The target was the non-specific lipid-transfer protein of Dioscorea cayennensis subsp. rotundata.

Target sequence: MKTNIVTTKTTICTLLLLLLFSTSLHLSSAAATVTCNTITTEAAPCLGFITGKVPRPPAACCTGLKQIVKSGTTVTARRAICQCMKNAIKEFPGVKEKFLSQLPKACHVSVSFPISSHTNCNKVH

Starting minibinder sequence: HLKKMSPKEKRKDIKLIHELDALVNAVYRFRRRQLLQLLAAVRKNVSSSAQRRREEAQIRRALRTAYGIYRIAKRELRNKLIEVLLAPN

This is the structural model for those sequences.
Amino acid sequence: MKTNIVTTKTTICTLLLLLLFSTSLHLSSAAATVTCNTITTEAAPCLGFITGKVPRPPAACCTGLKQIVKSGTTVTARRAICQCMKNAIKEFPGVKEKFLSQLPKACHVSVSFPISSHTNCNKVH
Amino acid sequence: HLKKMSPKEKRKDIKLIHELDALVNAVYRFRRRQLLQLLAAVRKNVSSSAQRRREEAQIRRALRTAYGIYRIAKRELRNKLIEVLLAPN
């Protein structure tokens, strides 16, 4: 039975989410420190939206973005988050700046810095 | 029999399939790197031998699962590409 390309996009976006969240890891505190990997994993559900493959950010995307913002309690933390997101944006092909700029409004989240591959994270306060 | 596709429709779908393929590769590379970094950290920082072995086993299972999902995604894209290429005009 044939499938159209819209079904293929949905299947692949679902598989990408499974790729990132496929196994719960229960690691000791010595191994499970907060890192860029944690921040990128929380933002991973946004990938379909920021690449233009789905029309709106899914609920998990907005929940993850809220958690990222909540974890930025100090200037140092906010700059680290900024740099982690900037680096992650450059790793994933097809991310569009116009969709990145829409993300805070679409999720109803206030961020202290622009979400962009071009943000100067050293100027984040 | 396969659905008819114009040459313009074929080019559009082929372009999207290649974009999805690049994204699948990038996400898999990221997940693999993430898990290998965690594995190295567990080996270095977890002093209890029993706990270290348990955490290493979790990470190895996650690596196998990620590869399996990657293979499924690559197969879905390959099959769709063949379908588009074979579609009659």

All structures and binding outcomes described here were computed, and none was measured.

In the variant with Gln34 to Ser and Lys80 to Tyr, predicted recognition of the target was poorer than in the parent sequence. In binder helix 1, the shorter Ser34 lost the hydrogen bond to target Thr41. In helix 2, Tyr80 lay along target residues Thr3 to Thr8, its backbone hydrogen bond moving from Thr3 to Ile5. Either mutation could have been responsible.

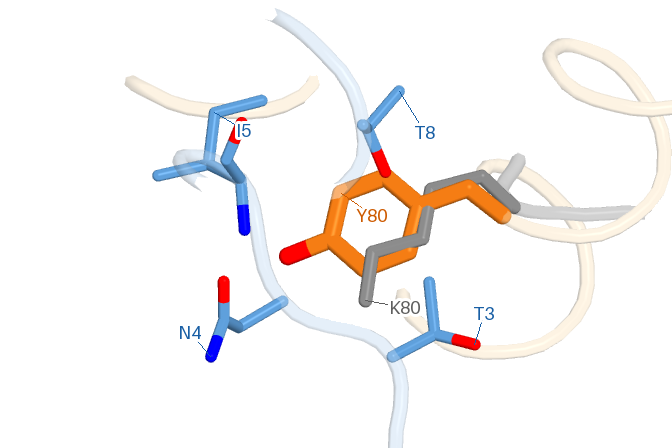
Lys80 to Tyr beside target Thr3, Asn4, Ile5 and Thr8, with the old side chain gray, the new one orange and target residues blue. Here and below, any dashes link polar atoms that lie close in one sampled model; the discussion ignores those that don't recur across predictions.

The sequence containing Gln34 to Glu and Lys80 to Arg was predicted to bind about as tightly as the parent, which was retained. Glu34 preserved the hydrogen bond to target Thr41. Arg80 kept the positive charge and touched target Asn4 and Thr8, although the bond to Thr3 disappeared.

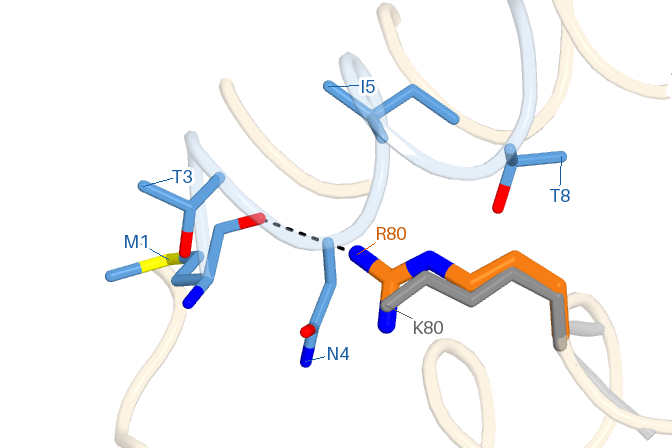
Lys80 to Arg beside target Thr3, Asn4, Ile5 and Thr8.

Under Gln34 to His and Ile69 to Met, modelled binding was essentially unaffected, and the parent remained. His34 reproduced the glutamine's contacts with target Asn37 and Thr41. Met69, in helix 2, lost target Leu15 but still offered a nonpolar surface to Leu18 and Leu19.

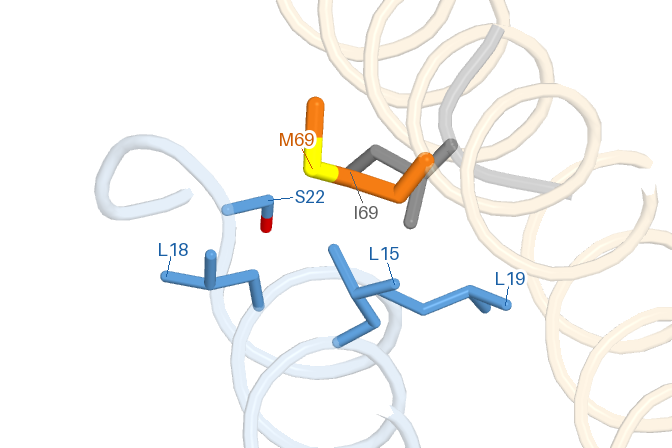
Ile69 to Met beside target Leu15, Leu18, Leu19 and Ser22.

For the binder carrying Asp13 to Ile and Val46 to Tyr, predicted association was disfavored relative to the parent. Ile13, in helix 1, merely kept the existing contact with target Ile5. In the loop between the helices, Tyr46 had no stable partner, and neighboring binder Asn45 lost target Ala30.

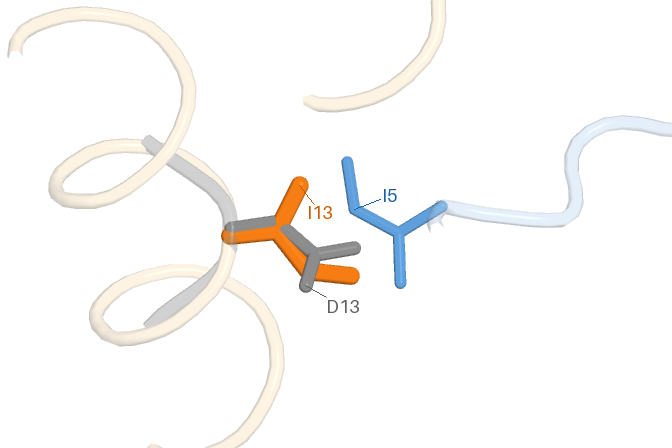
Asp13 to Ile beside target Ile5.

The predicted affinity conferred by Gln34 to His and Asn45 to Ile fell far below the parent's, and no reliable complex emerged. Because His34 had been tolerated earlier, the likelier cause was the replacement of the polar loop residue Asn45, which had rested against target Ala30.

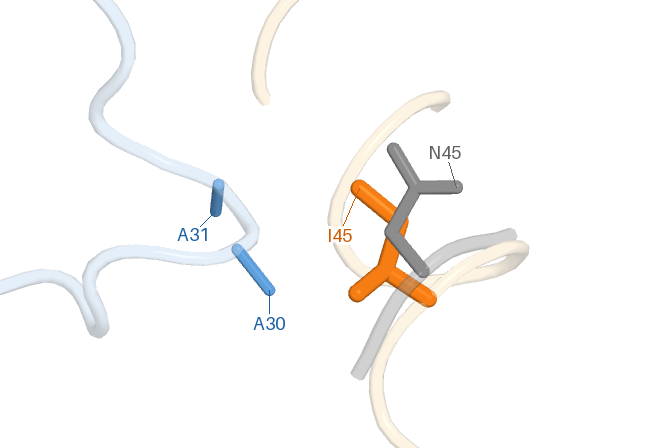
Asn45 to Ile, overlaid on the parent pose, beside target Ala30 and Ala31.

Against the parent, Gln37 to Glu with Glu83 to Phe was predicted to win on binding, and this variant became the parent sequence. Glu37, in helix 1, retained the hydrogen bond to target Asn37, and binder Phe30 gained contact with target Thr41. In helix 2, Glu83 had touched target Lys2, whereas Phe83 found no consistent partner. These contacts did not clearly explain the gain.

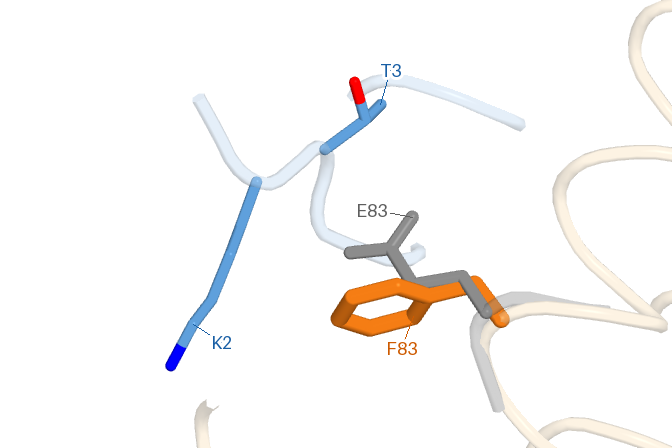
Glu83 to Phe beside target Lys2 and Thr3.

With Lys3 to Arg and Leu23 to Pro, predicted recognition was much poorer, and the binder could not be placed reliably. Binder Lys3, in a loop, had made no lasting contact, whereas Leu23 lay against target Leu16. Proline lacks a backbone amide hydrogen and probably disrupted helix 1.

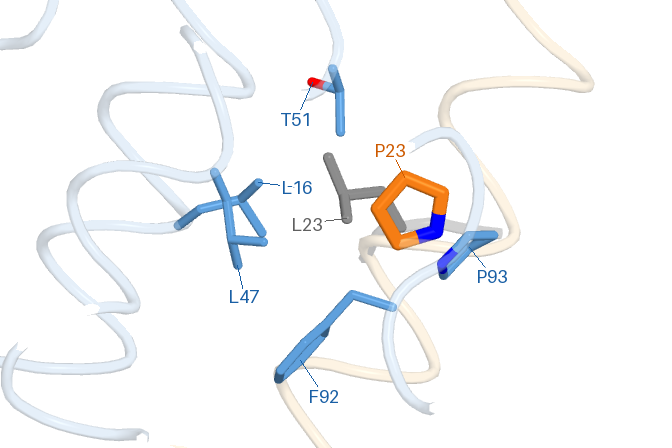
Leu23 to Pro, overlaid on the parent pose, beside target Leu16, Leu47, Thr51 and Phe92.

The sequence containing Arg31 to Glu and Ala73 to Ser was predicted to bind far more loosely. In helix 1, Glu31 exchanged the arginine's hydrogen bond to the target Leu19 backbone for one to Thr23. In helix 2, the polar Ser73 only grazed target Leu15, against which alanine had rested. The binder shifted, and its Leu16, Glu19 and Leu20 all lost target Lys53.

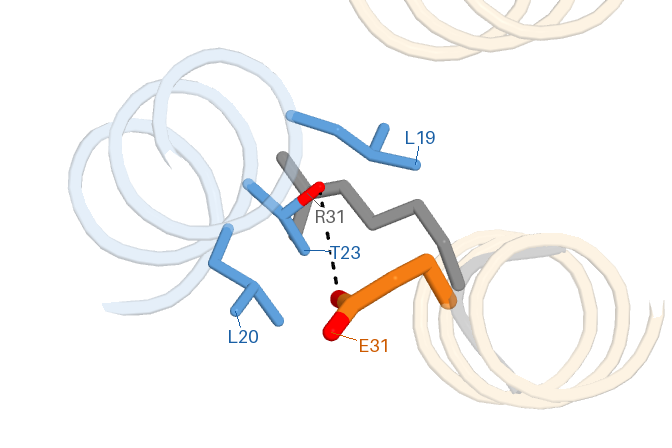
Arg31 to Glu beside target Leu19, Leu20 and Thr23, with the parent overlaid on the variant pose.

Under Leu16 to Glu and Val42 to Leu, both in helix 1, predicted binding was better, and both were carried forward. Binder Leu16 had touched target Ile5, Lys9 and Lys53; Glu16 stayed against the first two and formed salt bridges with both lysines. Position 42 made no steady contact before or after, so charge pairing was the more plausible explanation.

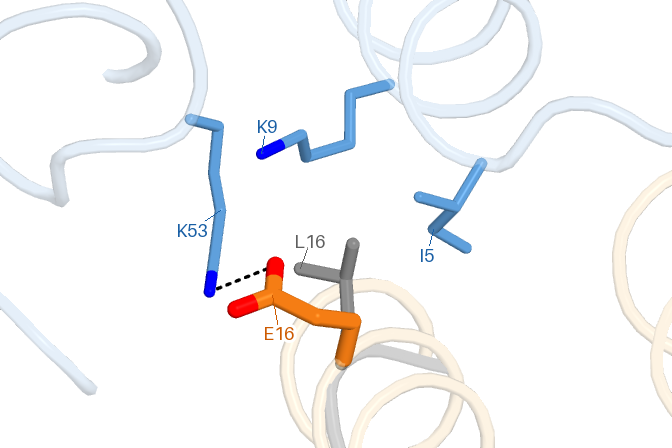
Leu16 to Glu beside target Ile5, Lys9 and Lys53.

For the binder carrying Glu19 to Lys and Leu23 to Ile, modelled association was strongly disfavored, with no dependable pose. Lys19 replaced the salt-bridge partner of target Lys53 with a like charge. Ile23 added branching near the backbone, which may have fitted poorly against target Leu16.

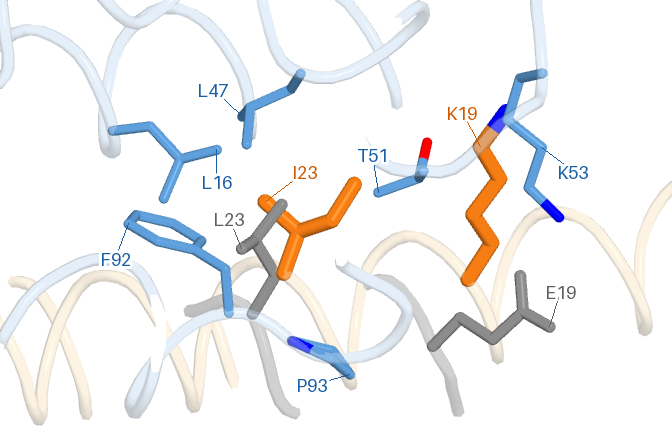
Leu23 to Ile and Glu19 to Lys beside target Leu16, Leu47, Thr51, Lys53 and Phe92.

The expected affinity with Leu23 to Phe and Gln34 to Ile trailed the parent's by a wide margin, and the binding geometry was again uncertain. Phe23 may have been too bulky beside target Leu16, while Ile34 could not hydrogen-bond to target Thr41.

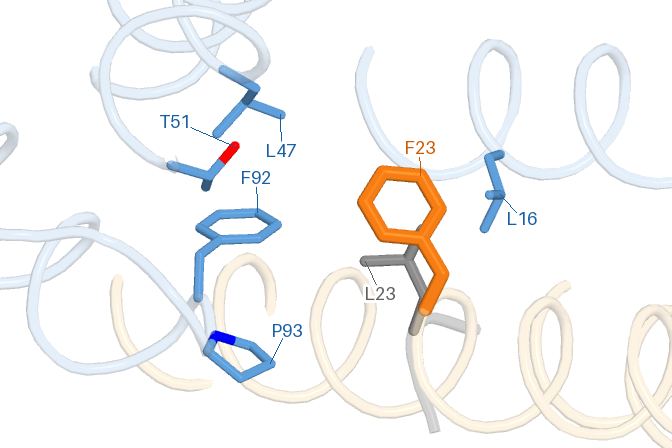
Leu23 to Phe beside target Leu16, Leu47, Thr51 and Phe92.

Against the parent, Glu19 to Asp with Phe83 to Gln was predicted to lose on binding. Asp19 kept the negative charge but was apparently too short to maintain the salt bridge to target Lys53. Phe83 touched target Thr3 in the current parent, and Gln83 did not.

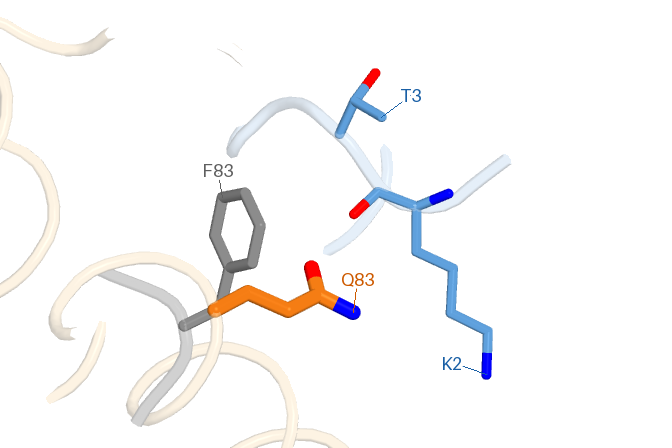
Phe83 to Gln beside target Lys2 and Thr3.

In the variant with Lys80 to Trp and Phe83 to Glu, predicted recognition was markedly poorer. Trp80 spread across target Lys2, Ile5, Thr8 and Ile12 but lost the hydrogen bond to the Thr3 backbone. Glu83 also left target Thr3 and only brushed Lys2. The broader aromatic contact thus did not rescue the pair.

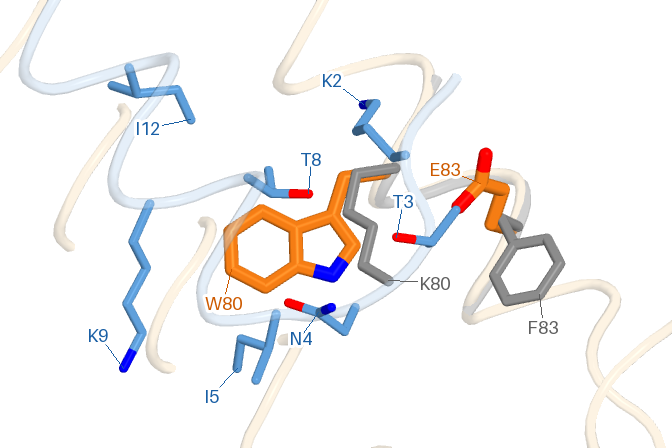
Lys80 to Trp and Phe83 to Glu beside target Lys2, Thr3, Ile5, Thr8 and Ile12.

The sequence containing Val24 to Ile and Asn45 to Tyr was predicted to bind much less tightly. In helix 1, Ile24 reached target Ile12 as well as Leu16, but binder Leu77 lost Ile12. Tyr45 gave up the hydrogen bond that Asn45 made to the target Ala30 backbone in this parent, again suggesting a preference for asparagine.

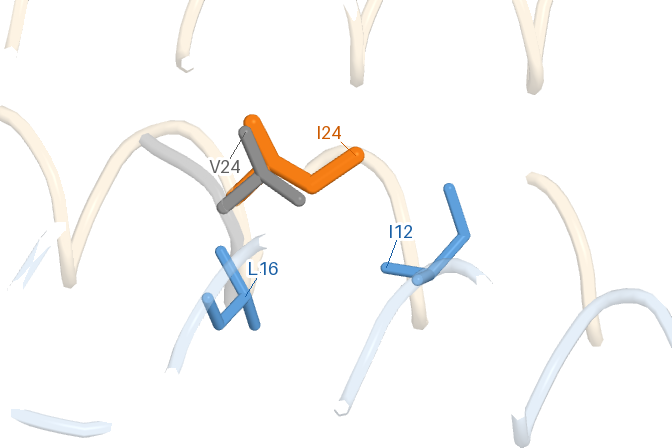
Val24 to Ile beside target Ile12 and Leu16.

Under Ile69 to Lys and Lys80 to Arg, computed binding was far worse. Arg80 kept the bond to the target Thr3 backbone and had been tolerated before. Lys69 lost target Leu15, but so had Met69 without evident cost, so the penalty more probably came from placing a charge against target Leu18 and Leu19.

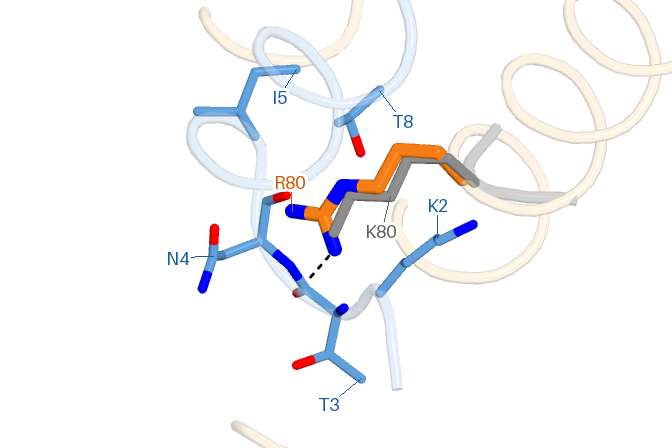
Lys80 to Arg beside target Lys2, Thr3, Asn4 and Thr8.

For the binder carrying Arg33 to Asn and Phe83 to Tyr, predicted association was heavily disfavored. Tyr83 retained target Thr3 and added Met1. In helix 1, the short, neutral Asn33 lost the salt bridge to target Glu91, which seemed the more damaging change.

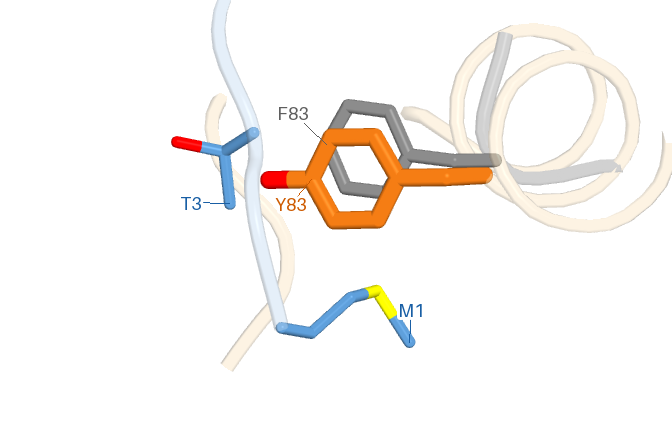
Phe83 to Tyr beside target Met1 and Thr3.

The predicted affinity conferred by Leu38 to Lys and Ile72 to Ala exceeded the parent's, and this variant became the parent sequence. Lys38 in helix 1 and Ala72 in helix 2 largely withdrew from target Leu27 and Leu15, respectively, and binder Glu55 lost target Leu27 and Ser28. Binder Arg31 regained its hydrogen bond to the target Leu19 backbone, absent since the mutations at positions 16 and 42. With contacts mostly lost, the improvement had no clear explanation.

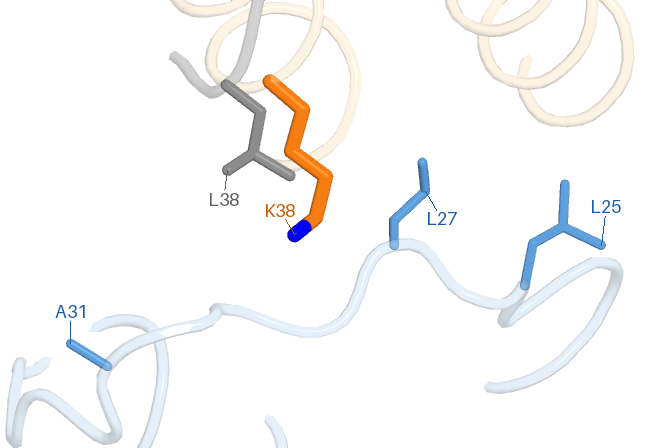
Leu38 to Lys beside target Leu25, Leu27 and Ala31.

Against the parent, Ala26 to Gly with Arg33 to Ala was predicted to lose heavily, and no trustworthy complex was obtained. Gly26 removed the methyl group facing target Phe92 and Pro93 and may have loosened helix 1. Ala33, like Asn33, could not form the salt bridge to target Glu91.

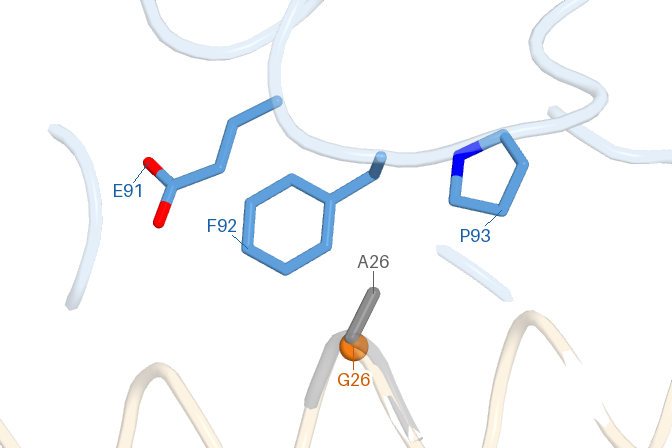
Ala26 to Gly, overlaid on the parent pose, beside target Glu91, Phe92 and Pro93.

With Asp13 to Ser and Ala73 to Gln, predicted recognition was far poorer, and the binder's position was unresolved. Asp13 had touched target Ile5, and Ala73 target Leu15. As with Ser73, a polar side chain may have been ill suited to this nonpolar surface, although neither mutation was tested alone.

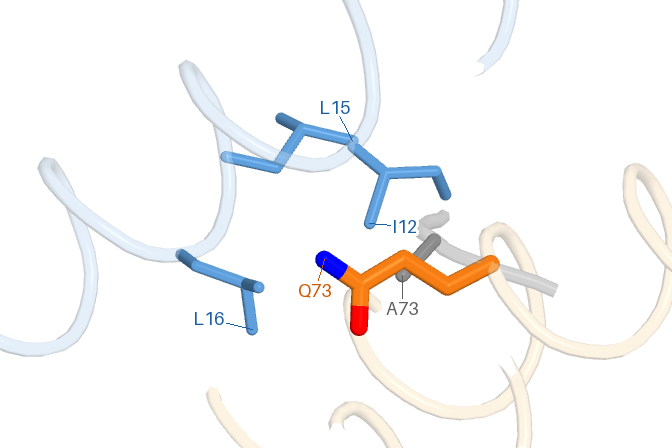
Ala73 to Gln beside target Ile12, Leu15 and Leu16.

The best design combined Leu16 to Glu, Gln37 to Glu, Leu38 to Lys, Val42 to Leu, Ile72 to Ala and Glu83 to Phe. It was predicted to bind far better than the starting minibinder, with a confidently modelled interface.

Final sequence: HLKKMSPKEKRKDIKEIHELDALVNAVYRFRRRQLLEKLAALRKNVSSSAQRRREEAQIRRALRTAYGIYRAAKRELRNKLIFVLLAPN

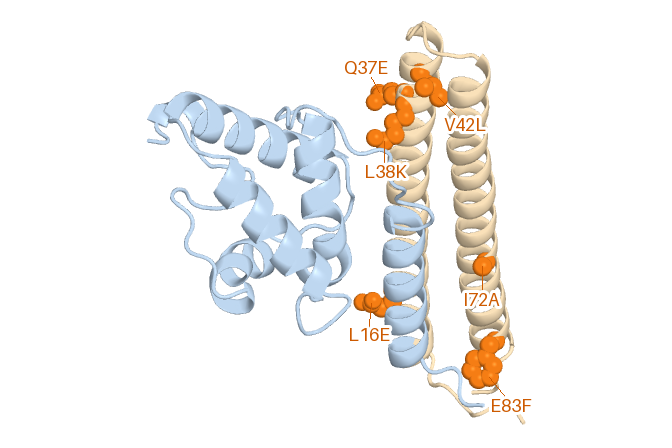
The final complex, with the target pale blue, the binder pale orange and side chains that differ from the start as orange spheres.

Although all mutations were made in pairs, the predictions overall favored a nonpolar core with matched charges around it. Binder Leu20, Leu23, Val24, Val27, Tyr28, Phe30, Ile69, Ala73 and Leu77 covered the target helix from Ile12 to Leu20, while Ala26 faced target Phe92 and Pro93. Around this core, the predictions favored glutamates at binder positions 16 and 19 for target Lys9 and Lys53, and arginines at 31 and 33 for the target Leu19 backbone and Glu91. They also favored hydrogen-bonding side chains at 34 and 37 for target Thr41 and Asn37, asparagine at 45, and lysine at 80 near target Thr3. Large nonpolar residues at 38 and 72 appeared dispensable. Changes to avoid, on these predictions, were replacing binder Leu23, placing charge at 69, polar residues at 73 or aromatic rings at 80, and breaking the salt bridges to target Lys53 and Glu91.